A binder for this site has to cover a greasy patch of aliphatic and aromatic side chains while accommodating the acidic and polar groups around it. The target is a carrier domain-containing protein from Actinomycetes, possibly just one domain of it, and the binder is a helical miniprotein of 66 residues. All structures and binding effects described here are computed, and none has been measured.

Target sequence: MDTRFTSRSPEISPREVSVVAQAWDDRFEKVLREAVPALPADTPLLPDLQLIAAGLDSVGIVKLMMRLEQEYRTEFAFELLNFQIFSTPATLWDAVSGALARTGTAGTDA

Starting binder: SREEIRELIKEFAAEYRGSDLDEEFVELVLQLYIRFRERNKGKSDREILERIFKFLEEIEEEMEAQ

Co-folded model of the target and the binder:
Amino acid sequence: MDTRFTSRSPEISPREVSVVAQAWDDRFEKVLREAVPALPADTPLLPDLQLIAAGLDSVGIVKLMMRLEQEYRTEFAFELLNFQIFSTPATLWDAVSGALARTGTAGTDA
Amino acid sequence: SREEIRELIKEFAAEYRGSDLDEEFVELVLQLYIRFRERNKGKSDREILERIFKFLEEIEEEMEAQ
């Protein structure tokens, strides 16, 4: 009889679960970094980064909004024209996610 | 009446920030106006523009406060 019945095979790895505080995708990061060029490329896009302090201005916010609508093929609601949605990456992604949920489009190519 | 809306945009911007307008900014605001007008039935042109410029003013106030 075998006396070695300890030592189990490795369990499944949650490696595919990245340590990301937010669930936004690469398109969101690309578009947002273009709107805030002062952000260092090697610094993670922090969920609570104060975007206006980082260099986002009123022209940049308008361009950013229109770029996000184009990239995600969605539309922001009129009430989302609030300054608060552009305060941080987290608040902006919440607005984008809400718009995507209403349209049911997940950035699929045609 | 797109020309009339552009002139209205310029009048709103002058009241809020004086003479810091250029054609690119006016075009950006016009594109926002068109999008929100189509989605906001029952809102007047002035209501939509007032909301847009209030939004821009809040951003500028935050920038001044740092």

The binder meets the target mainly through its second and third helices. Each round makes substitutions in the best design so far and is judged against that design.

## Round 1: Position 64

What happens with alanine in place of the binder's Glu64, a third-helix residue with no steady target contact? The substitution is predicted to be neutral, and the starting design stays. Alanine makes no steady contact either, so this position probably contributes little to the interface.

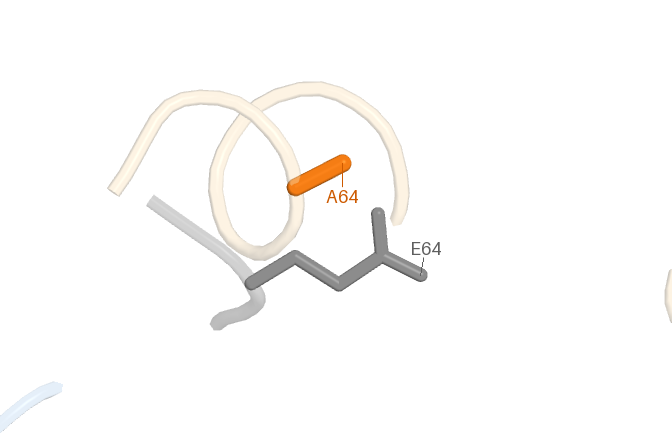
Alanine in place of Glu64, with no target residue near enough to draw; close-ups show old side chains in gray, new ones in orange and target residues in blue. Throughout, dashed lines are the polar contacts of just the one model drawn; the description keeps to bonds found in a majority of the models.

## Round 2: Positions 32, 47, 48 and 55

The binder's Leu32 touches target Val62 and Met65, Glu47 has no steady partner, Ile48 meets Phe78, and Phe55 lies against Ile61, Leu81, Asn82, Phe83 and Phe86. How do methionine in place of Leu32, alanine in place of Glu47, phenylalanine in place of Ile48 and leucine in place of Phe55 fare together?

The set is predicted to be harmful and is dropped. Met32 and Phe48 keep the old partners, but Leu55 reaches only target Asn82 and Phe83. Leucine may be too small for this hydrophobic spot, though the other substitutions could share the blame.

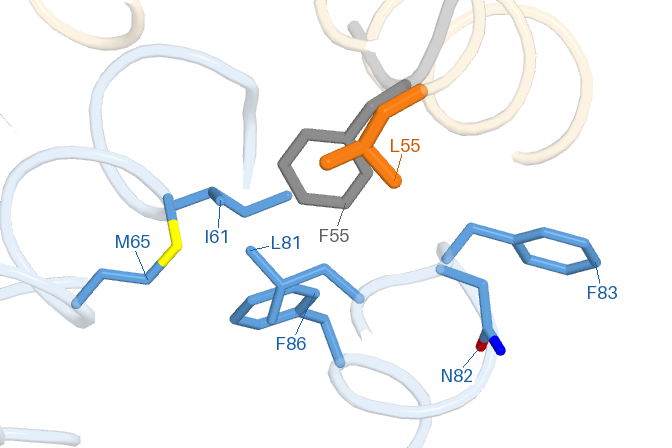
Leucine in place of Phe55, with target Ile61, Met65, Leu81, Asn82, Phe83 and Phe86.

## Round 3: Position 28

In the second helix, Leu28 rests against target Val59, Val62, Lys63 and Met66. What does phenylalanine in place of Leu28 do? It is predicted to be deleterious, so leucine stays. The variant cannot be placed reliably on the target, perhaps because a rigid ring is too bulky where two helices meet closely.

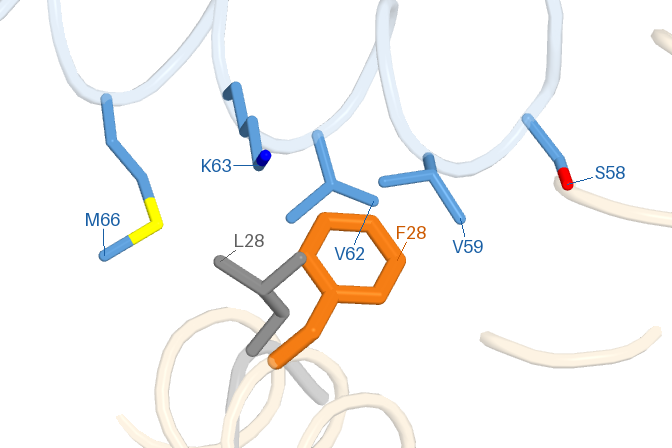
Phenylalanine in place of Leu28, overlaid on the earlier pose, with target Ser58, Val59, Val62, Lys63 and Met66.

## Round 4: Position 24

The binder's Glu24 has no steady target contact. Does glutamine in place of Glu24 make a difference? Removing the charge is predicted to be harmless, but with no clear gain it is not kept. Glutamine also lacks a steady partner, which may explain the indifference.

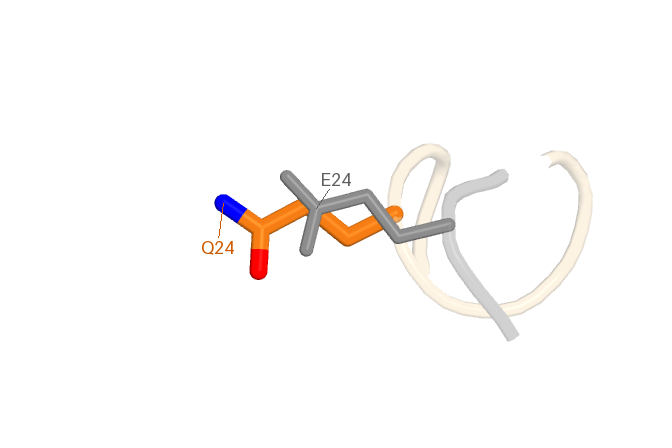
Glutamine in place of Glu24, with no target residue near enough to draw.

## Round 5: Position 48

Ile48, in the third helix, touches target Phe78. What comes of leucine in place of Ile48? This substitution is predicted to be strongly beneficial and is carried forward.

Leucine touches the same ring, while contacts shift elsewhere: binder Glu24 now reaches target Val59, and binder Arg39 loses a hydrogen bond to the backbone of target Phe76. These shifts do not explain so large a gain. Leucine branches farther from the backbone and favors helices more than isoleucine does, so it may steady the helix or fit the ring better.

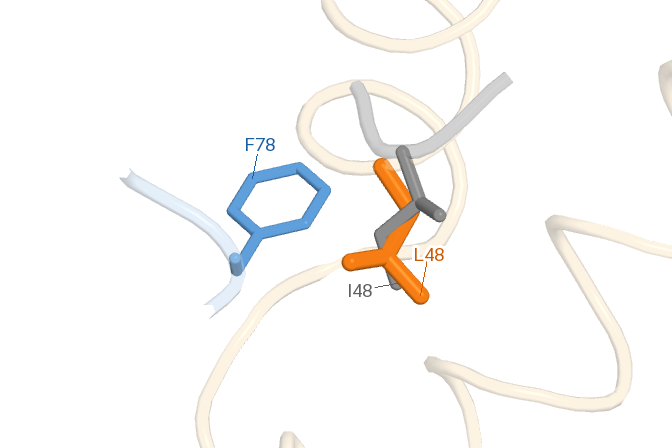
Leucine in place of Ile48, with target Phe78.

## Round 6: Positions 31, 43, 62 and 63

The binder's Gln31 touches target Val62, its loop residue Lys43 meets Phe78, Glu62 contacts Ile52 and Phe83, and Met63 contacts Ile52 and Asp57. What follows from glutamate in place of Gln31, tyrosine in place of both Lys43 and Met63, and aspartate in place of Glu62?

Together they are predicted to be harmful, and none is kept. Yet Tyr43 adds a hydrogen bond to target Glu79, and Tyr63 extends to target Gly55 and Leu56. Meanwhile, binder Arg51 loses its packing and backbone hydrogen bond with target Leu81. The new contacts may come at the expense of more useful ones.

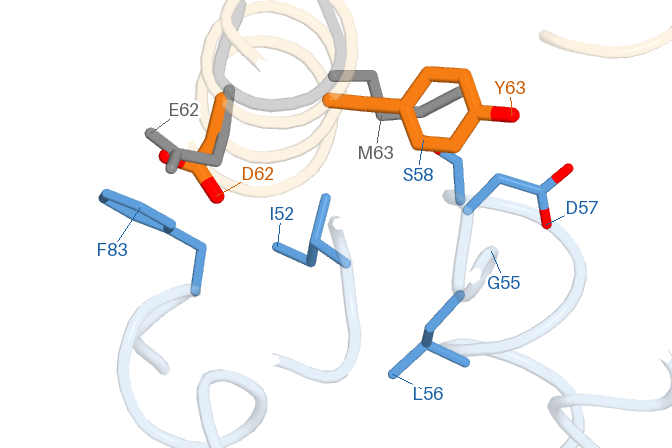
Tyrosine in place of Met63 and aspartate in place of Glu62, with target Ile52, Gly55, Leu56, Asp57, Ser58 and Phe83.

## Round 7: Positions 28, 35, 48 and 59

The binder's Leu28 now touches target Ser58, Val59 and Val62, Arg35 forms a salt bridge with Glu69, Leu48 meets Phe78, and Ile59 touches Ser58 and Ile61. How does the design respond to isoleucine in place of Leu28, aspartate in place of Arg35, glutamate in place of Leu48 and threonine in place of Ile59?

The combination is predicted to be severely deleterious and is discarded. No dependable binding arrangement emerges. Plausibly, Asp35 repels target Glu69 and Glu48 puts a charge against a nonpolar ring, but neither effect is isolated.

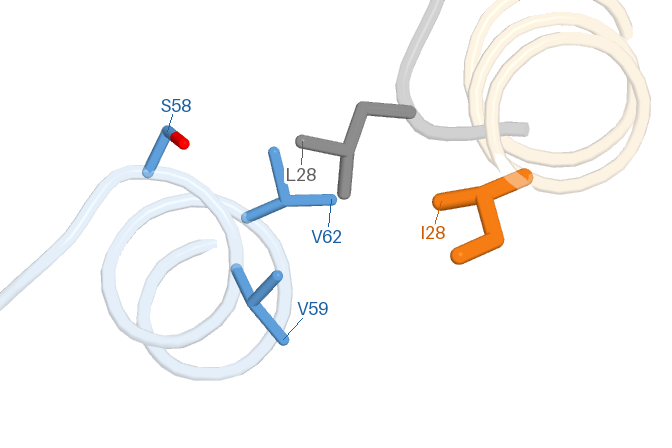
Isoleucine in place of Leu28, overlaid on the earlier pose, with target Ser58, Val59 and Val62.

## Round 8: Positions 28, 39, 51 and 63

The binder's Arg39 forms salt bridges with target Glu69 and Glu75, while Arg51 lies along Phe78, Glu79 and Leu81, hydrogen bonding to the backbone of the latter two. Leu28 and Met63 sit as before. What about arginine in place of Leu28, lysine in place of Arg39, methionine in place of Arg51 and alanine in place of Met63?

These substitutions are predicted to be very harmful and are left behind. Arg28 hydrogen bonds to target Ser58 but loses Val62, and Lys39 bridges only to Glu69. Met51 cannot donate the hydrogen bonds, and Ala63 only grazes target Ile52. Several losses probably add up.

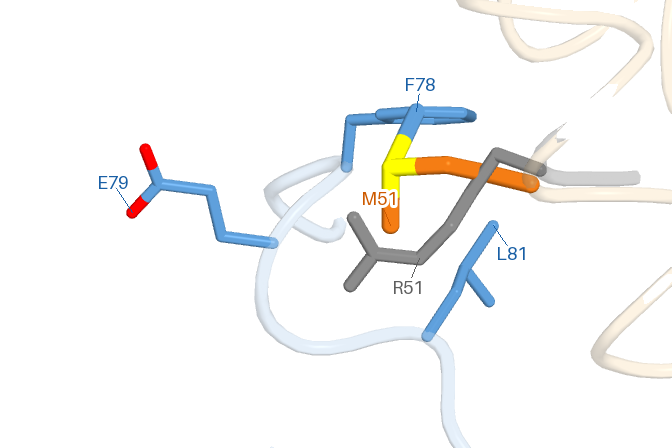
Methionine in place of Arg51, with target Phe78, Glu79 and Leu81.

## Round 9: Positions 24 and 63

The binder's Glu24 now touches target Val59, and Met63 still contacts Ile52 and Asp57. What is the effect of glutamine in place of Glu24 with valine in place of Met63?

The pair is predicted to be helpful, and both are carried forward. Each keeps its predecessor's partners, so the contacts offer no explanation. Compact valine may cover target Ile52 with less flexibility to lose. Glutamine was neutral earlier, but it then had no steady contact, so it cannot be ruled out here.

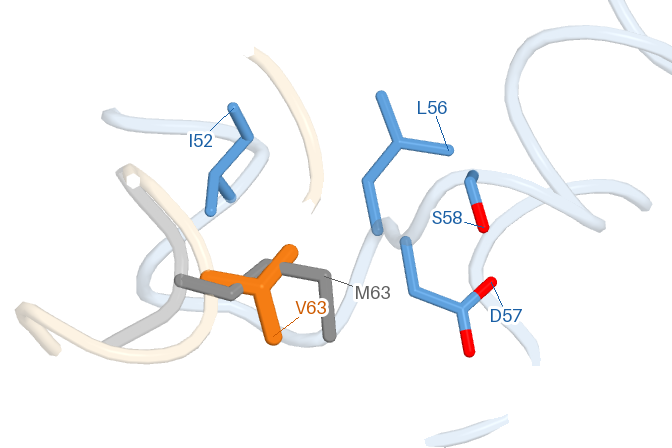
Valine in place of Met63, with target Ile52, Leu56, Asp57 and Ser58.

## Round 10: Positions 24 and 35

The binder's Gln24 meets target Val59, while Arg35 lies against Met66 and pairs with Glu69. How do valine in place of Gln24 and leucine in place of Arg35 compare? The predicted effect is deleterious, and neither stays. Both shorter side chains make only glancing contact, and the salt bridge disappears. Reach and charge may matter more here than added hydrophobicity.

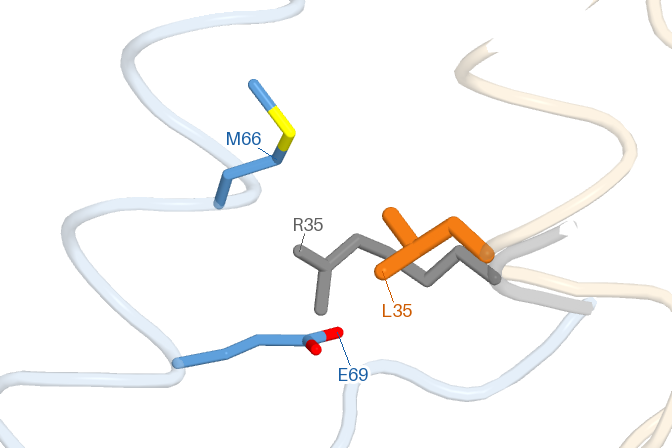
Leucine in place of Arg35, with target Met66 and Glu69.

## Round 11: Positions 26, 31, 36 and 60

The binder's Val26 has no steady partner, Gln31 touches target Val62, Phe36 sits against Met65, Phe78 and Leu81, and Glu60 brushes Ser58. What happens with alanine in place of Val26, glutamate in place of Gln31, tyrosine in place of Phe36 and asparagine in place of Glu60?

This set is predicted to be beneficial and becomes the best design so far. Tyr36 retains the ring's packing and adds a hydrogen bond to the backbone of target Phe76, while Asn60 hydrogen bonds to target Ser58. Ala26 and Glu31 make little or no contact. The new bonds are a plausible source of the gain, although no single substitution can be credited.

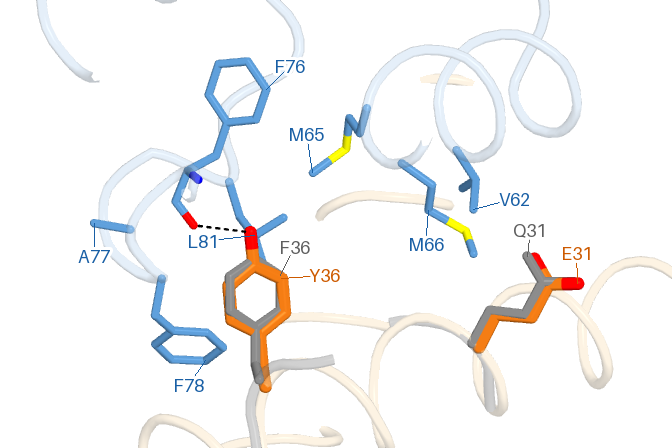
Tyrosine in place of Phe36 and glutamate in place of Gln31, with target Val62, Met65, Met66, Phe76, Ala77, Phe78 and Leu81.

## Round 12: Position 58

The binder's Glu58 touches target Phe83. Does serine in place of Glu58 change anything? It is predicted to be neutral and is not adopted. Serine still meets the ring, suggesting that this contact needs neither length nor charge.

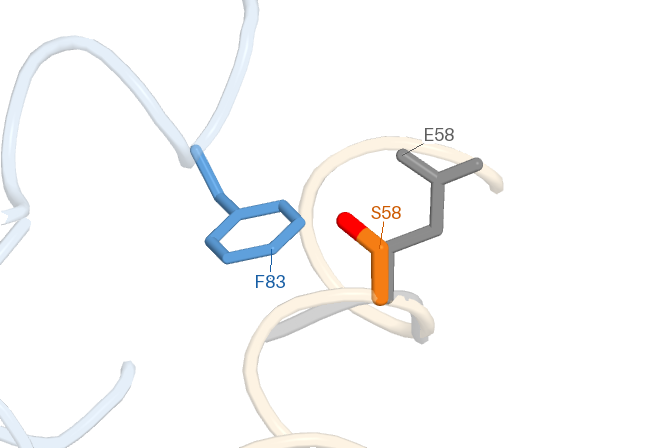
Serine in place of Glu58, with target Phe83.

## Round 13: Positions 28, 48, 55 and 60

The binder's Leu28 and Leu48 keep their partners, Phe55 now includes target Met65 among its neighbors, and Asn60 bonds to target Ser58. What results from lysine in place of Leu28, phenylalanine in place of Leu48, and leucine in place of both Phe55 and Asn60?

A strongly harmful effect is predicted, so the set is dropped. The binder's position on the target becomes uncertain. Disturbing several hydrophobic contacts while removing a hydrogen bond may be too much at once.

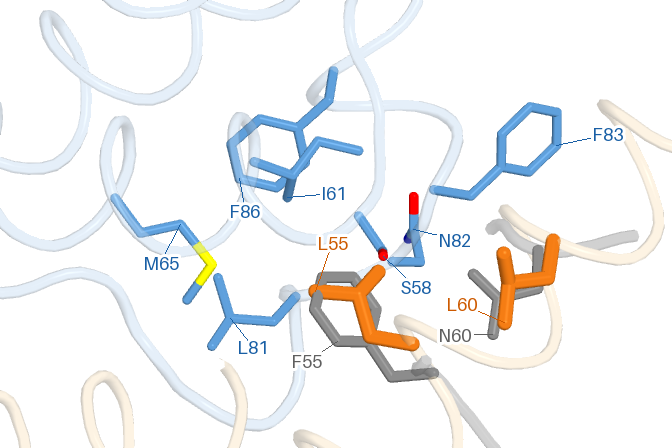
Leucine in place of Phe55 and of Asn60, with target Ser58, Ile61, Met65, Leu81, Asn82, Phe83 and Phe86.

## Round 14: Positions 51 and 56

The binder's Arg51 touches target Phe78 and Leu81 and bonds to the backbone of Glu79, while Leu56 skims Ser58 and Val62. What do asparagine in place of Arg51 and valine in place of Leu56 bring?

The pair is predicted to be highly deleterious and is not kept. Asn51 reaches only target Phe78, and binder Tyr36 switches its hydrogen bond from target Phe76 to Glu69. As with methionine earlier, losing arginine's grip on the target loop is a likely cost, though valine might also unsettle the binder's helix.

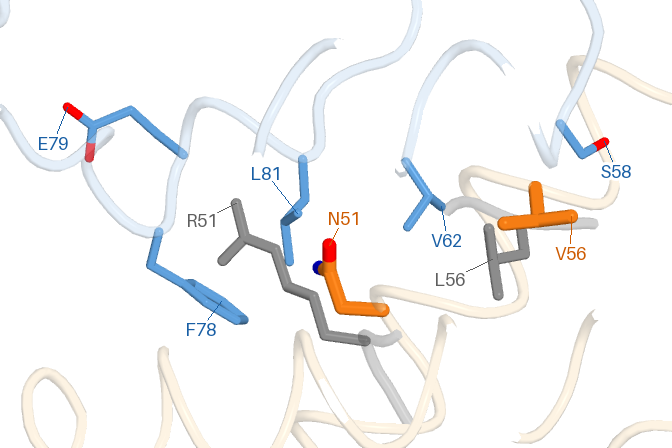
Asparagine in place of Arg51 and valine in place of Leu56, with target Ser58, Val62, Phe78, Glu79 and Leu81.

## Round 15: Position 55

The binder's Phe55 contacts target Ile61, Met65, Leu81, Asn82, Phe83 and Phe86. How does tyrosine in place of Phe55 fare? That one added hydroxyl is predicted to be very harmful, and phenylalanine stays.

Tyrosine loses target Ile61, Met65 and Phe86, keeping much the same partners as leucine did. The pocket probably offers the hydroxyl neither room nor a bonding partner, whereas at binder position 36 the same group finds the target backbone.

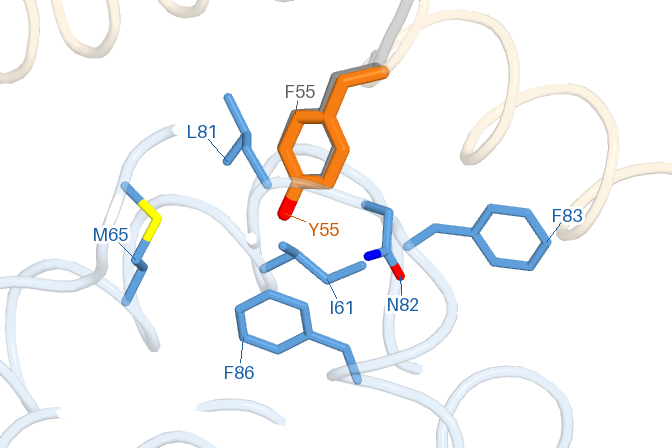
Tyrosine in place of Phe55, with target Ile61, Met65, Leu81, Asn82, Phe83 and Phe86.

## Round 16: Positions 31, 35, 43 and 66

The binder's Glu31 grazes target Val62 and Met66, Arg35 pairs with Glu69, Lys43 touches Phe78, and Gln66 meets Ile52 and Ala53. What about tyrosine in place of Glu31, tryptophan in place of Arg35, valine in place of Lys43 and leucine in place of Gln66?

The group is predicted to be severely deleterious and is set aside. Tyr31 and Trp35 both lean on target Met66, but the salt bridge becomes a hydrogen bond and Val43 has no steady contact. Binder Tyr36 and Arg51 also lose their bonds to the target backbone, suggesting that the added bulk may shift the interface.

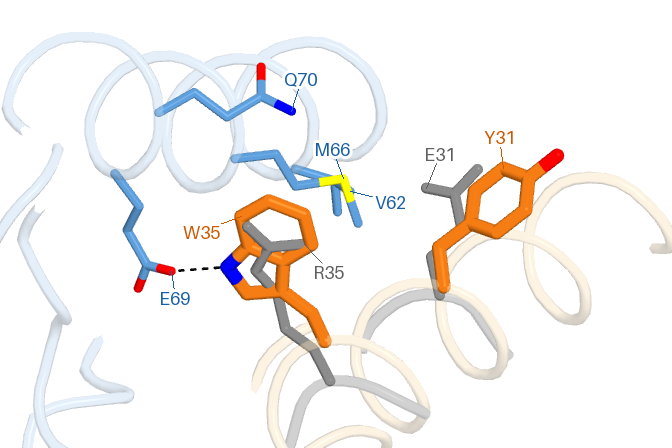
Tryptophan in place of Arg35 and tyrosine in place of Glu31, with target Val62, Met66, Glu69 and Gln70.

## What the predictions favor

The best design overall comes from round 11 and carries Gln24, Ala26, Glu31, Tyr36, Leu48, Asn60 and Val63. It is predicted to be a large improvement on the start, with a confidently modelled interface.

Final binder: SREEIRELIKEFAAEYRGSDLDEQFAELVLELYIRYRERNKGKSDRELLERIFKFLEEINEEVEAQ

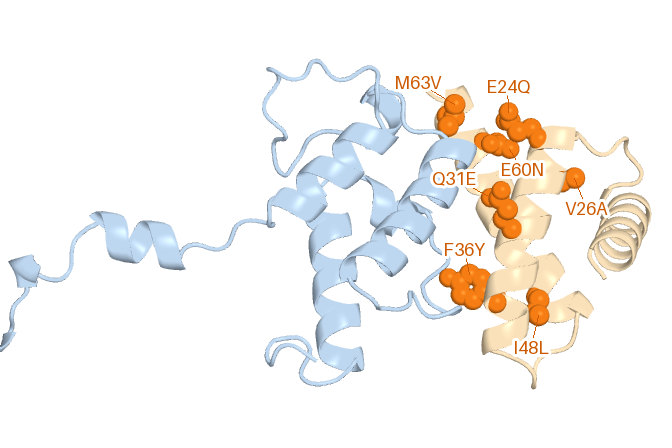
The final complex, with the target in pale blue, the binder in pale orange and side chains that differ from the start as orange spheres.

The predictions favor a closely fitted hydrophobic center. The clearest evidence, from single substitutions, supports phenylalanine at binder position 55 against target Ile61, Met65 and Phe86, leucine at 48 against Phe78, and leucine at 28 against Val59 and Val62. Binder Leu32 and Ile59 complete the packing, with Val63 beside target Ile52.

Around that center, grouped substitutions point more tentatively to polar side chains that reach specific partners. These are the binder's Arg35 and Arg39 for target Glu69 and Glu75, Arg51 and Tyr36 for the backbone of the target loop around Phe78, and Asn60 for target Ser58. Binder positions 58 and 64 appear tolerant. The predictions argue for avoiding a hydroxyl at 55, a ring at 28, charges on the hydrophobic patch, and replacements for those arginines that give up their salt bridges or hydrogen bonds.